# Fitting a minibinder to a Cellulomonas DUF306 protein

Arginines, acidic side chains and greasy patches lie close together on this face of a DUF306 domain-containing protein from Cellulomonas. A binder has to cover the nonpolar parts without stranding a charge or a hydrogen-bonding group away from water.

The target: MVDLGGTWRFETLGGADLPPQVRQAPWLTFDGDGQVYGLAGVNRVRGTWQLAGEDLTFGPVVSTLMAGPDEAMACERQVLDLLSQPLRARSDGERLDLAGGGEARATLVRDDRAADEPT

The starting 68-residue minibinder: GPPGYYYLDTIDRTLARHPLTEEALEAFRRFLREDPDIDKDEAEAYYEEAAKTNPAYARLLEVVREVR

Predicted structure:
């Protein structure tokens, strides 16, 4: 069973590095109460999560309603697309790979300070 | 980026795949209560409008009104 608990910062979305214009990387925290929350791009999100082996699924996700720069909104769409579908989750404890349908994929790194950005 | 369209598209996609269980509604309550930047009047207006065309949002609207 993959250990998702804690906070993860996105490094890549759809196989590509985050645009340099994105000032704060998206991040997700998976908690022990079965809830996930974080920053999808511009907006904060919260929902439920379930994990069976490597099969990660989510319940409905809600978010704040702010508009922001186009590059951050584009990342947000990709993050929310990942949260909208079943994913295969694989981790070595420090890095997390998520894969869904089509080109939906991401890599993340464990980062307890992700919520504290930006400079 | 256009305000609101991005959020609506995401919520509709999520709701089509997952039912609103009591656990999902509890996550929504915590979101509304704990996020310091949510304007609950704006959230209510948003879900009032969304519920006009998608009754699944009516349940979410009830939660917004509960936490105000």
């Amino acid at each position: 069973m993959v250990d998702l608990g804690g906070t993860w910062r996105f490094e890549t979305l759809g196989g590509a590095d985050l645009p340099p214009q994105v000032r704060q990387a998206p991040w997700l925290t998976f908690d022990g109460d079965g809830q996930v929350y974080g920053l999808a791009g511009v907006n904060r999100v919260r929902g439920t999560w379930q994990l069976a082996g490597e099969d990660l699924t989510f319940g409905p996700v809600v978010s704040t309603l702010m508009a922001g720069p186009d590059e951050a909104m584009a990342c947000e769409r990709q993050v929310l697309d990942l949260l909208s579908q079943p994913l295969r989750a694989r981790s070595d404890g420090e890095r997390l790979d998520l894969a869904g349908g089509g080109e939906a994929r991401a890599t993340l790194v464990r980062d307890d300070r992700a919520a504290d950005e930006p400079t | 980026g256009p305000p609101g369209y991005y959020y609506l598209d995401t919520i509709d996609r999520t709701l089509a795949r997952h039912p609103l269980t009591e656990e999902a509604l509890e996550a929504f309550r915590r979101f509304l209560r704990e996020d310091p930047d949510i304007d609950k009047d704006e959230a209510e207006a948003y879900y009032e409008e969304a519920a006009k065309t998608n009754p699944a949002y009516a349940r979410l609207l009830e939660v917004v009104r509960e936490v105000r």

All structures and outcomes here are computed, not measured. Each mutant is compared with the template, the best design so far, and mutations are always in the binder.

## 1. Glu23Arg + Asp35Glu

Before this pair goes on an order sheet, does it hurt binding?

Result: No, it is predicted to help. In helix 2, Arg23 rests against the target's Thr48, which Glu23 only grazed. In the following loop, Glu35 lies against the target's Arg44 but loses the salt bridge Asp35 made. Longer side chains may cover more surface, though neither can take sole credit. This mutant becomes the template.

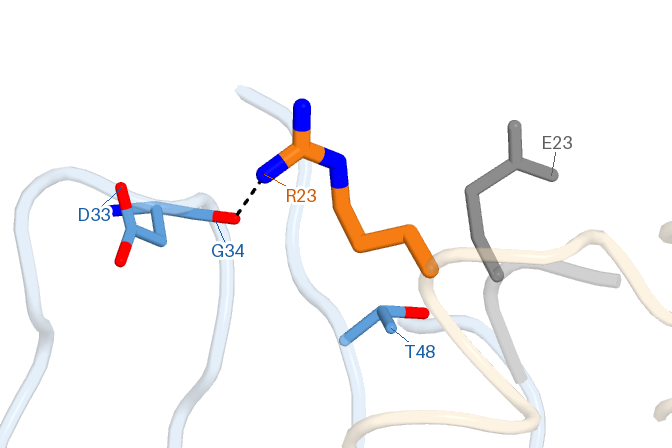
Glu23Arg near the target's Asp33, Gly34 and Thr48, with the old side chain gray, the new one orange and target residues blue. In every panel, a dashed line is a polar contact in that particular model; the text counts only contacts that most of the models share.

## 2. Arg23Gln

How does Arg23Gln rate as a modification?

Result: Neutral, most likely. Glutamine keeps the contact with the target's Thr48 and adds a hydrogen bond to the backbone of its Asp33. A positive charge seems unnecessary here. The template keeps Arg23.

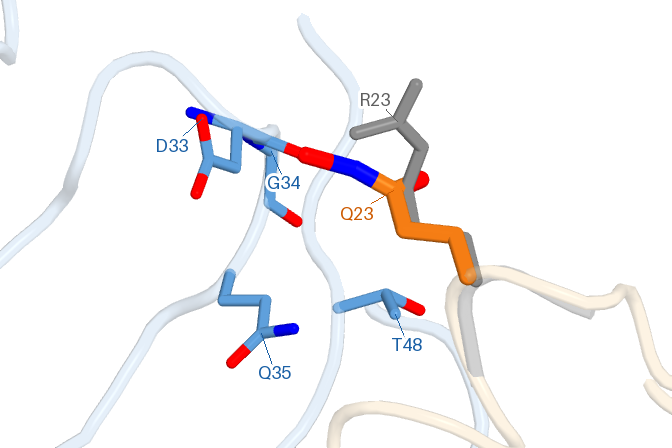
Arg23Gln with the target's Asp33, Gly34, Gln35 and Thr48.

## 3. Arg13Leu

What happens to binding with Arg13Leu?

Result: It likely stays put. In this template, Arg13 of helix 1 only brushes the target's Ser84, and leucine finds no lasting partner. There is apparently little to lose, and Arg13 stays.

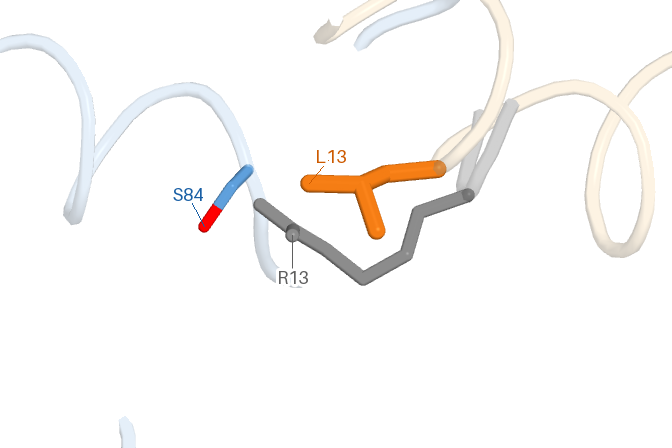
Arg13Leu beside the target's Ser84.

## 4. Leu15Gln + Phe28Ile + Phe31Tyr + Glu35Gln

Carrying these mutations, how would the binder fare?

Result: Likely far worse than the template, with no reliable placement on the target. Previously, Leu15 skimmed the target's Pro60, Phe28 covered its Val62, Glu35 met its Arg44, and Phe31 spanned its Arg44–Arg46 strand and Val62–Thr64 loop. Much of the interface changes at once, so blame cannot be assigned. None is kept.

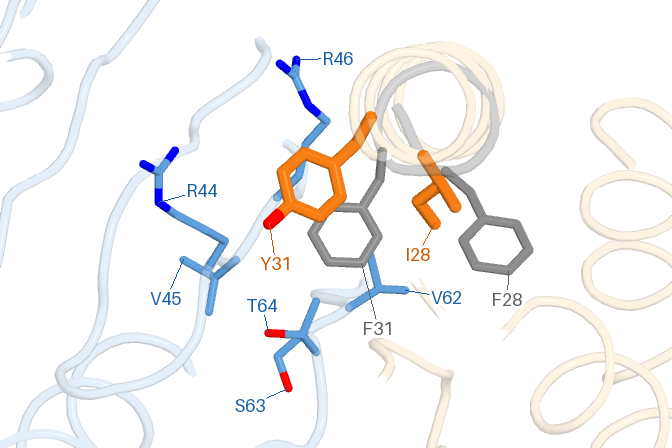
Phe31Tyr and Phe28Ile laid onto the earlier pose, with the target's Arg44–Arg46 and Val62–Thr64.

## 5. Phe31Ala

If the template acquires Phe31Ala, which way does binding move?

Result: Sharply downward, most likely, and the bound arrangement becomes uncertain. The helix 2 ring bridges the target's strand and loop, including the nonpolar Val45 and Val62. A methyl group cannot fill that space, which suggests Phe31 is an anchor. It stays.

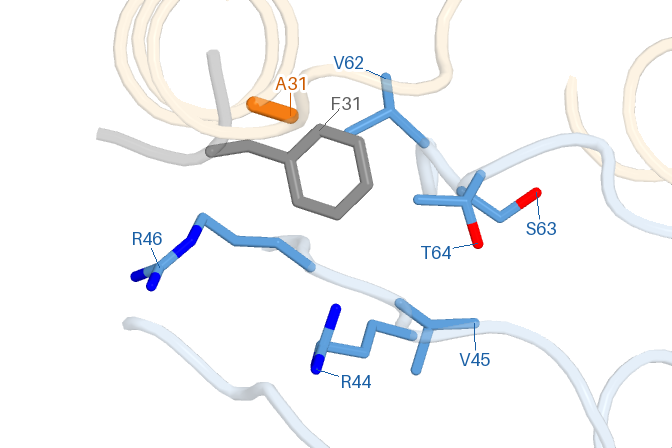
Phe31Ala among the target's Arg44–Arg46 and Val62–Thr64.

## 6. Pro2Ala + Glu26Ile

Does this pair strengthen, weaken or preserve binding?

Result: It preserves it, by this estimate. Position 2 stays clear of the target, and Ile26, like Glu26, only skims the target's Gln35. Elsewhere, Leu15 settles against the target's Pro60 and Arg17 against its Pro86, without evident benefit. The template stands.

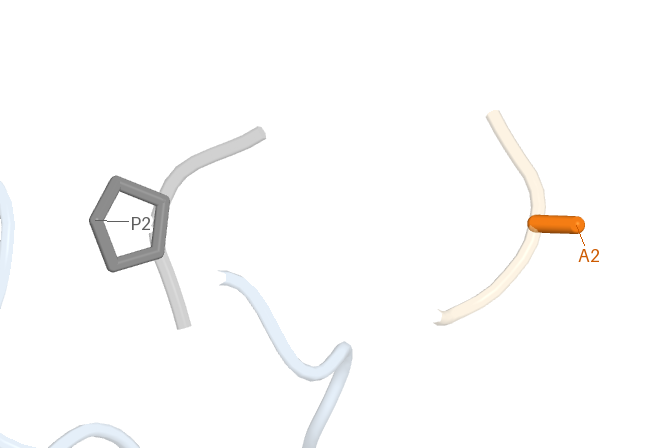
Pro2Ala, with the old binder laid onto the new pose and no target residue close enough to draw.

## 7. Glu34Arg

Before ordering Glu34Arg, should we expect it to hurt binding?

Result: No, the prediction is essentially neutral. A salt bridge from helix 2 to the target's Arg46 gives way to neighbouring positive charges. The contacts don't explain this tolerance, though water may screen the pair. Glu34 stays.

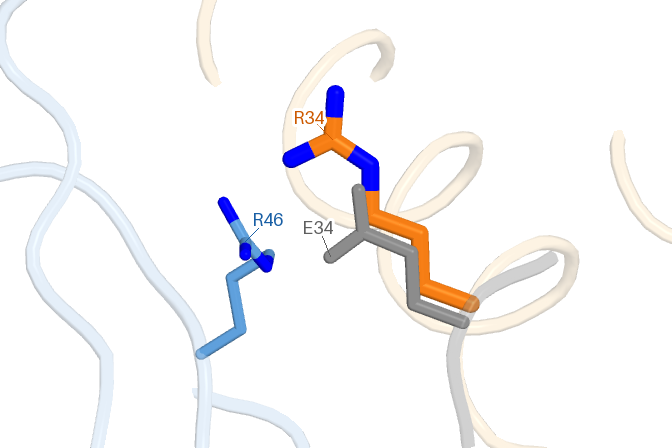
Glu34Arg next to the target's Arg46.

## 8. Pro2Asp + Glu35Ala

How does this combination rate?

Result: Harmful, most likely. Neither residue at position 2 engages the target, while Ala35 loses the glutamate's contact with the target's Arg44. That loss is the more plausible cause, but it is not isolated. Both mutations are dropped.

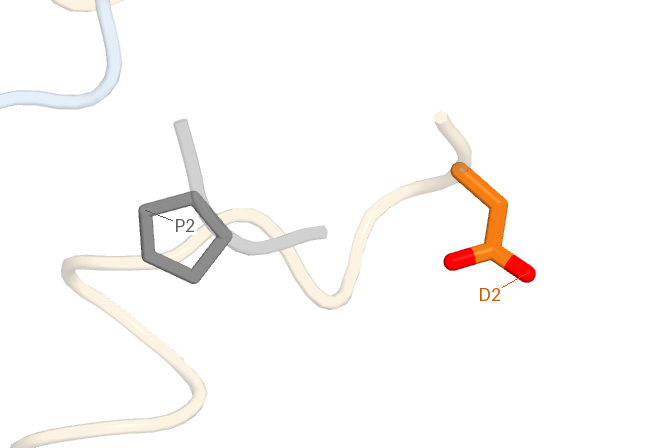
Pro2Asp, with the old binder laid onto the new pose and no target residue within drawing range.

## 9. Glu34Asp

What becomes of binding with Glu34Asp?

Result: It likely holds steady. The shorter acid still forms a salt bridge with the target's Arg46. Since arginine is also tolerated, this pairing probably contributes little. The template is unchanged.

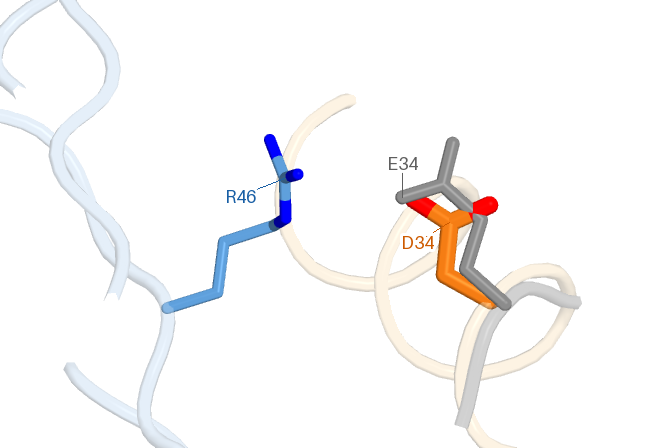
Glu34Asp next to the target's Arg46.

## 10. Ala27His + Glu35Trp

How would a binder with this pair compare with the template?

Result: Likely much worse, with no dependable docking. Ala27 in helix 2 sits snugly against the target's Gln35, Arg46 and Gly47, where a ring may not fit. Trp35 also puts bulk in place of the acid beside the target's Arg44. Either could be responsible, and neither is kept.

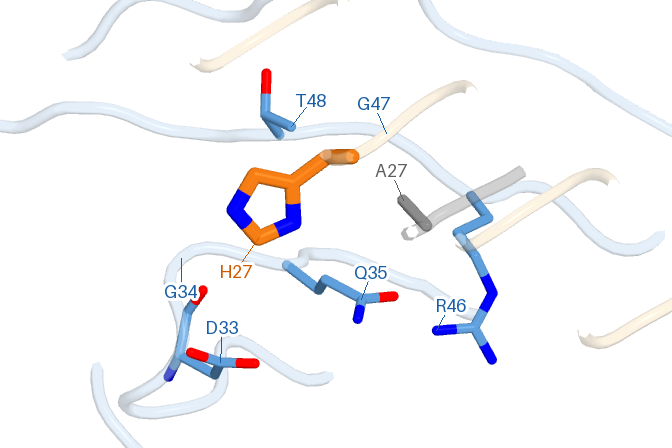
Ala27His with the target's Asp33–Gln35 and Arg46–Thr48.

## 11. Tyr6Glu + Ala24Gly

Suppose the template takes on both: where does binding go?

Result: Downward, most likely, and the new contacts cannot be trusted. Tyr6 in helix 1 leaned on the target's Leu80, and Ala24 in helix 2 on its Pro60. Both mutations remove nonpolar surface, and glycine may also loosen the helix. Their effects cannot be separated, and the template stands.

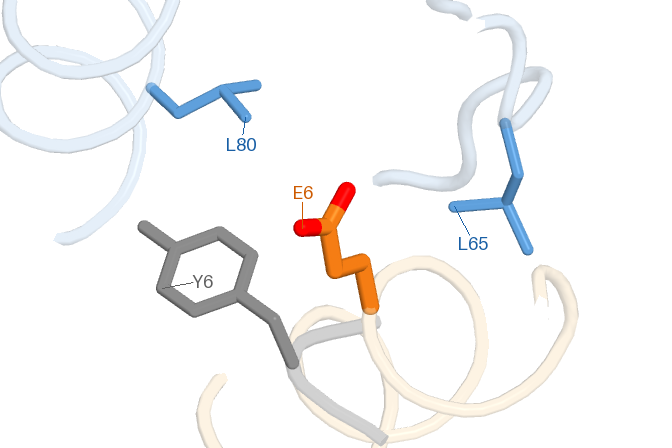
Tyr6Glu near the target's Leu65 and Leu80.

## 12. Gly4Tyr + Phe31Tyr

Is binding strengthened, weakened or preserved by these tyrosines?

Result: Preserved, by this estimate. Position 4 grazes the target's Leu65 either way. Tyr31 fills much the same space as phenylalanine and hydrogen-bonds to the backbone of the target's Arg44 and Thr64, perhaps just repaying the cost of burying a hydroxyl. Tyr31 alone therefore seems unlikely to explain mutant 4. Neither mutation is adopted.

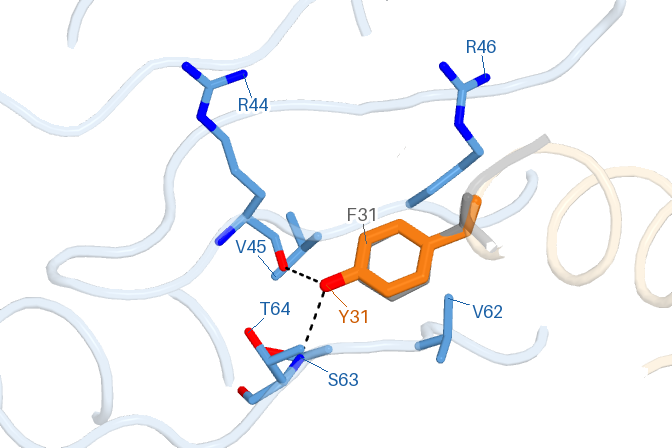
Phe31Tyr among the target's Arg44–Arg46 and Val62–Thr64.

## 13. Ala24Asp

Before Ala24Asp joins the order, does it hurt binding?

Result: No, it is predicted to help greatly. Aspartate keeps alanine's contact with the target's Pro60 and adds a hydrogen bond to its Thr48. A short acceptor seems well matched to that nearby hydroxyl. Helix 1 gains too: Tyr7 touches and hydrogen-bonds to the target's Glu76, and Thr10 meets its Leu80. This is the new template.

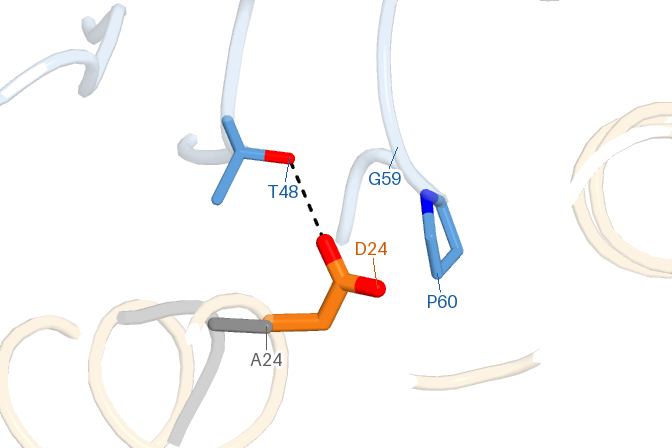
Ala24Asp with the target's Thr48, Gly59 and Pro60.

## 14. Gly4Tyr + Asp24Tyr + Ala27Asn + Phe31Trp

How does this set rate?

Result: Very harmful, most likely, leaving no credible bound structure. Gly4 had no lasting contact, but the other mutations enlarge closely fitted residues: Asp24 at the target's Thr48, Ala27 at its Gly47 and Phe31 between its strand and loop. Crowding is plausible, though no single culprit emerges. All are discarded.

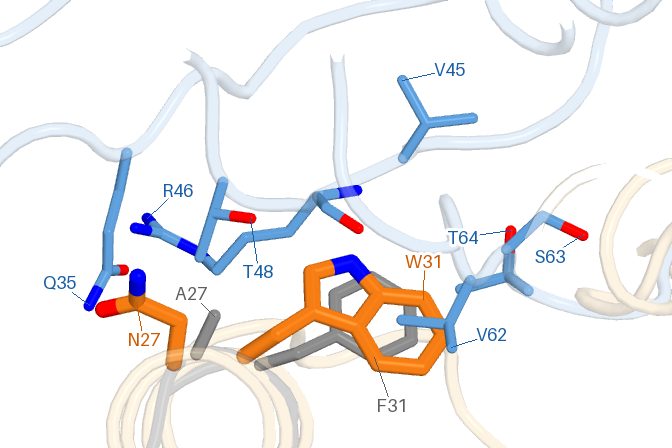
Phe31Trp and Ala27Asn laid onto the earlier pose, with the target's Gln35, Val45, Arg46, Thr48 and Val62–Thr64.

## 15. Pro3Gly + Tyr7Phe + Leu32Tyr + Ile38Ala

What happens to binding in this mutant?

Result: It likely goes up. Tyr7 lay along the target's Glu76, Arg77 and Leu80; Phe7, lacking the hydroxyl, instead meets its Val62, Ser63 and Leu65. Tyr32 reaches the target's Val62, whereas Leu32 had no stable partner. Gly3 newly brushes the target's Met73, and Ala38 gives up most of isoleucine's contact with its Thr64.

Ile11 and Phe28 also close onto the target's Pro60, while Arg30 loses its salt bridge to the target's Asp33. Better nonpolar coverage of the loop may explain the gain, but the credit belongs to the set, which enters the template.

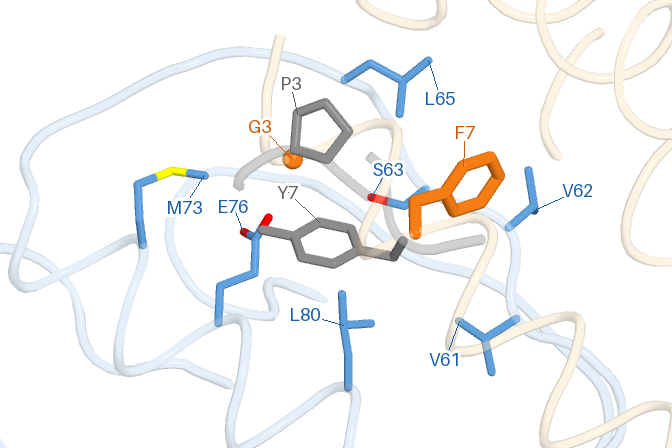
Tyr7Phe and Pro3Gly with the target's Val61–Ser63, Leu65, Met73, Glu76 and Leu80.

## 16. Gly4Phe

With Gly4Phe, how would the binder fare?

Result: Likely on par with the template. The ring only skims the target's Leu65, as glycine did, and Ile11 loses touch with the target's Pro60. Bulk at this end of helix 1 seems to buy nothing, so Gly4 stays.

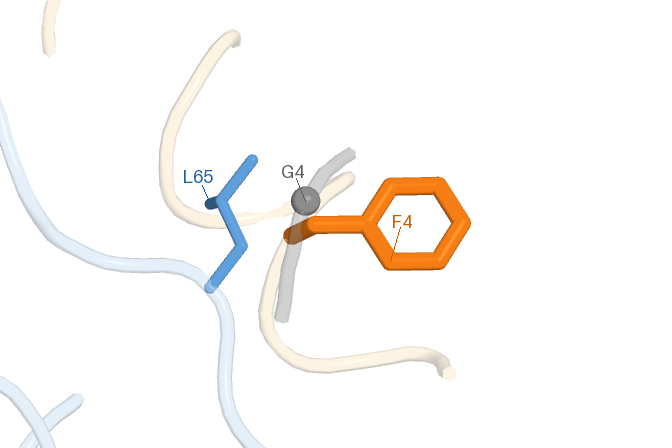
Gly4Phe beside the target's Leu65.

## What this target wants

The best design is mutant 15, predicted to bind far better than the start. It carries Pro3Gly + Tyr7Phe + Glu23Arg + Ala24Asp + Leu32Tyr + Asp35Glu + Ile38Ala.

Its sequence: GPGGYYFLDTIDRTLARHPLTERDLEAFRRFYREEPDADKDEAEAYYEEAAKTNPAYARLLEVVREVR

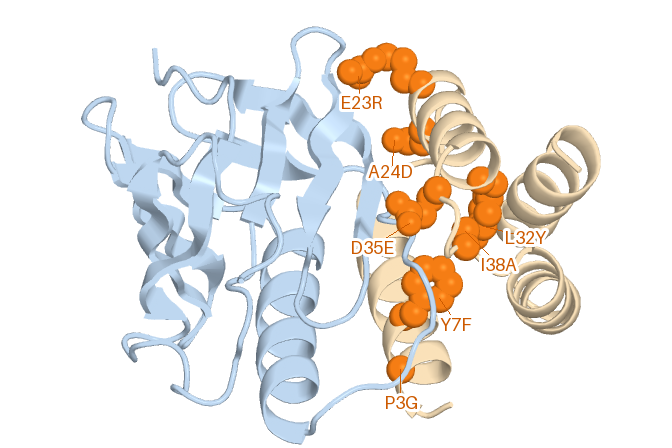
The final complex, target pale blue and binder pale orange, with side chains that differ from the start as orange spheres.

The predictions favor phenylalanine or tyrosine at binder position 31, between the target's Arg44–Arg46 strand and Val62–Thr64 loop, and aspartate at position 24, pairing with the target's Thr48. These have the clearest support.

Evidence from combined mutations also favors nonpolar cover for the target's Pro60, Val62 and Leu65, supplied by the binder's Phe7, Ile11, Phe28 and Tyr32. It supports keeping Tyr6 by the target's Leu80, a small residue at binder position 27, and Glu35 against the target's Arg44. Binder positions 4, 13, 23 and 34 tolerate the replacements tested in isolation, so charge pairing at the edges appears secondary.

Above all, the predictions argue against stripping the ring from position 31. More tentatively, they warn against large rings at positions 24, 27 and 35, and against shortening position 35 to alanine.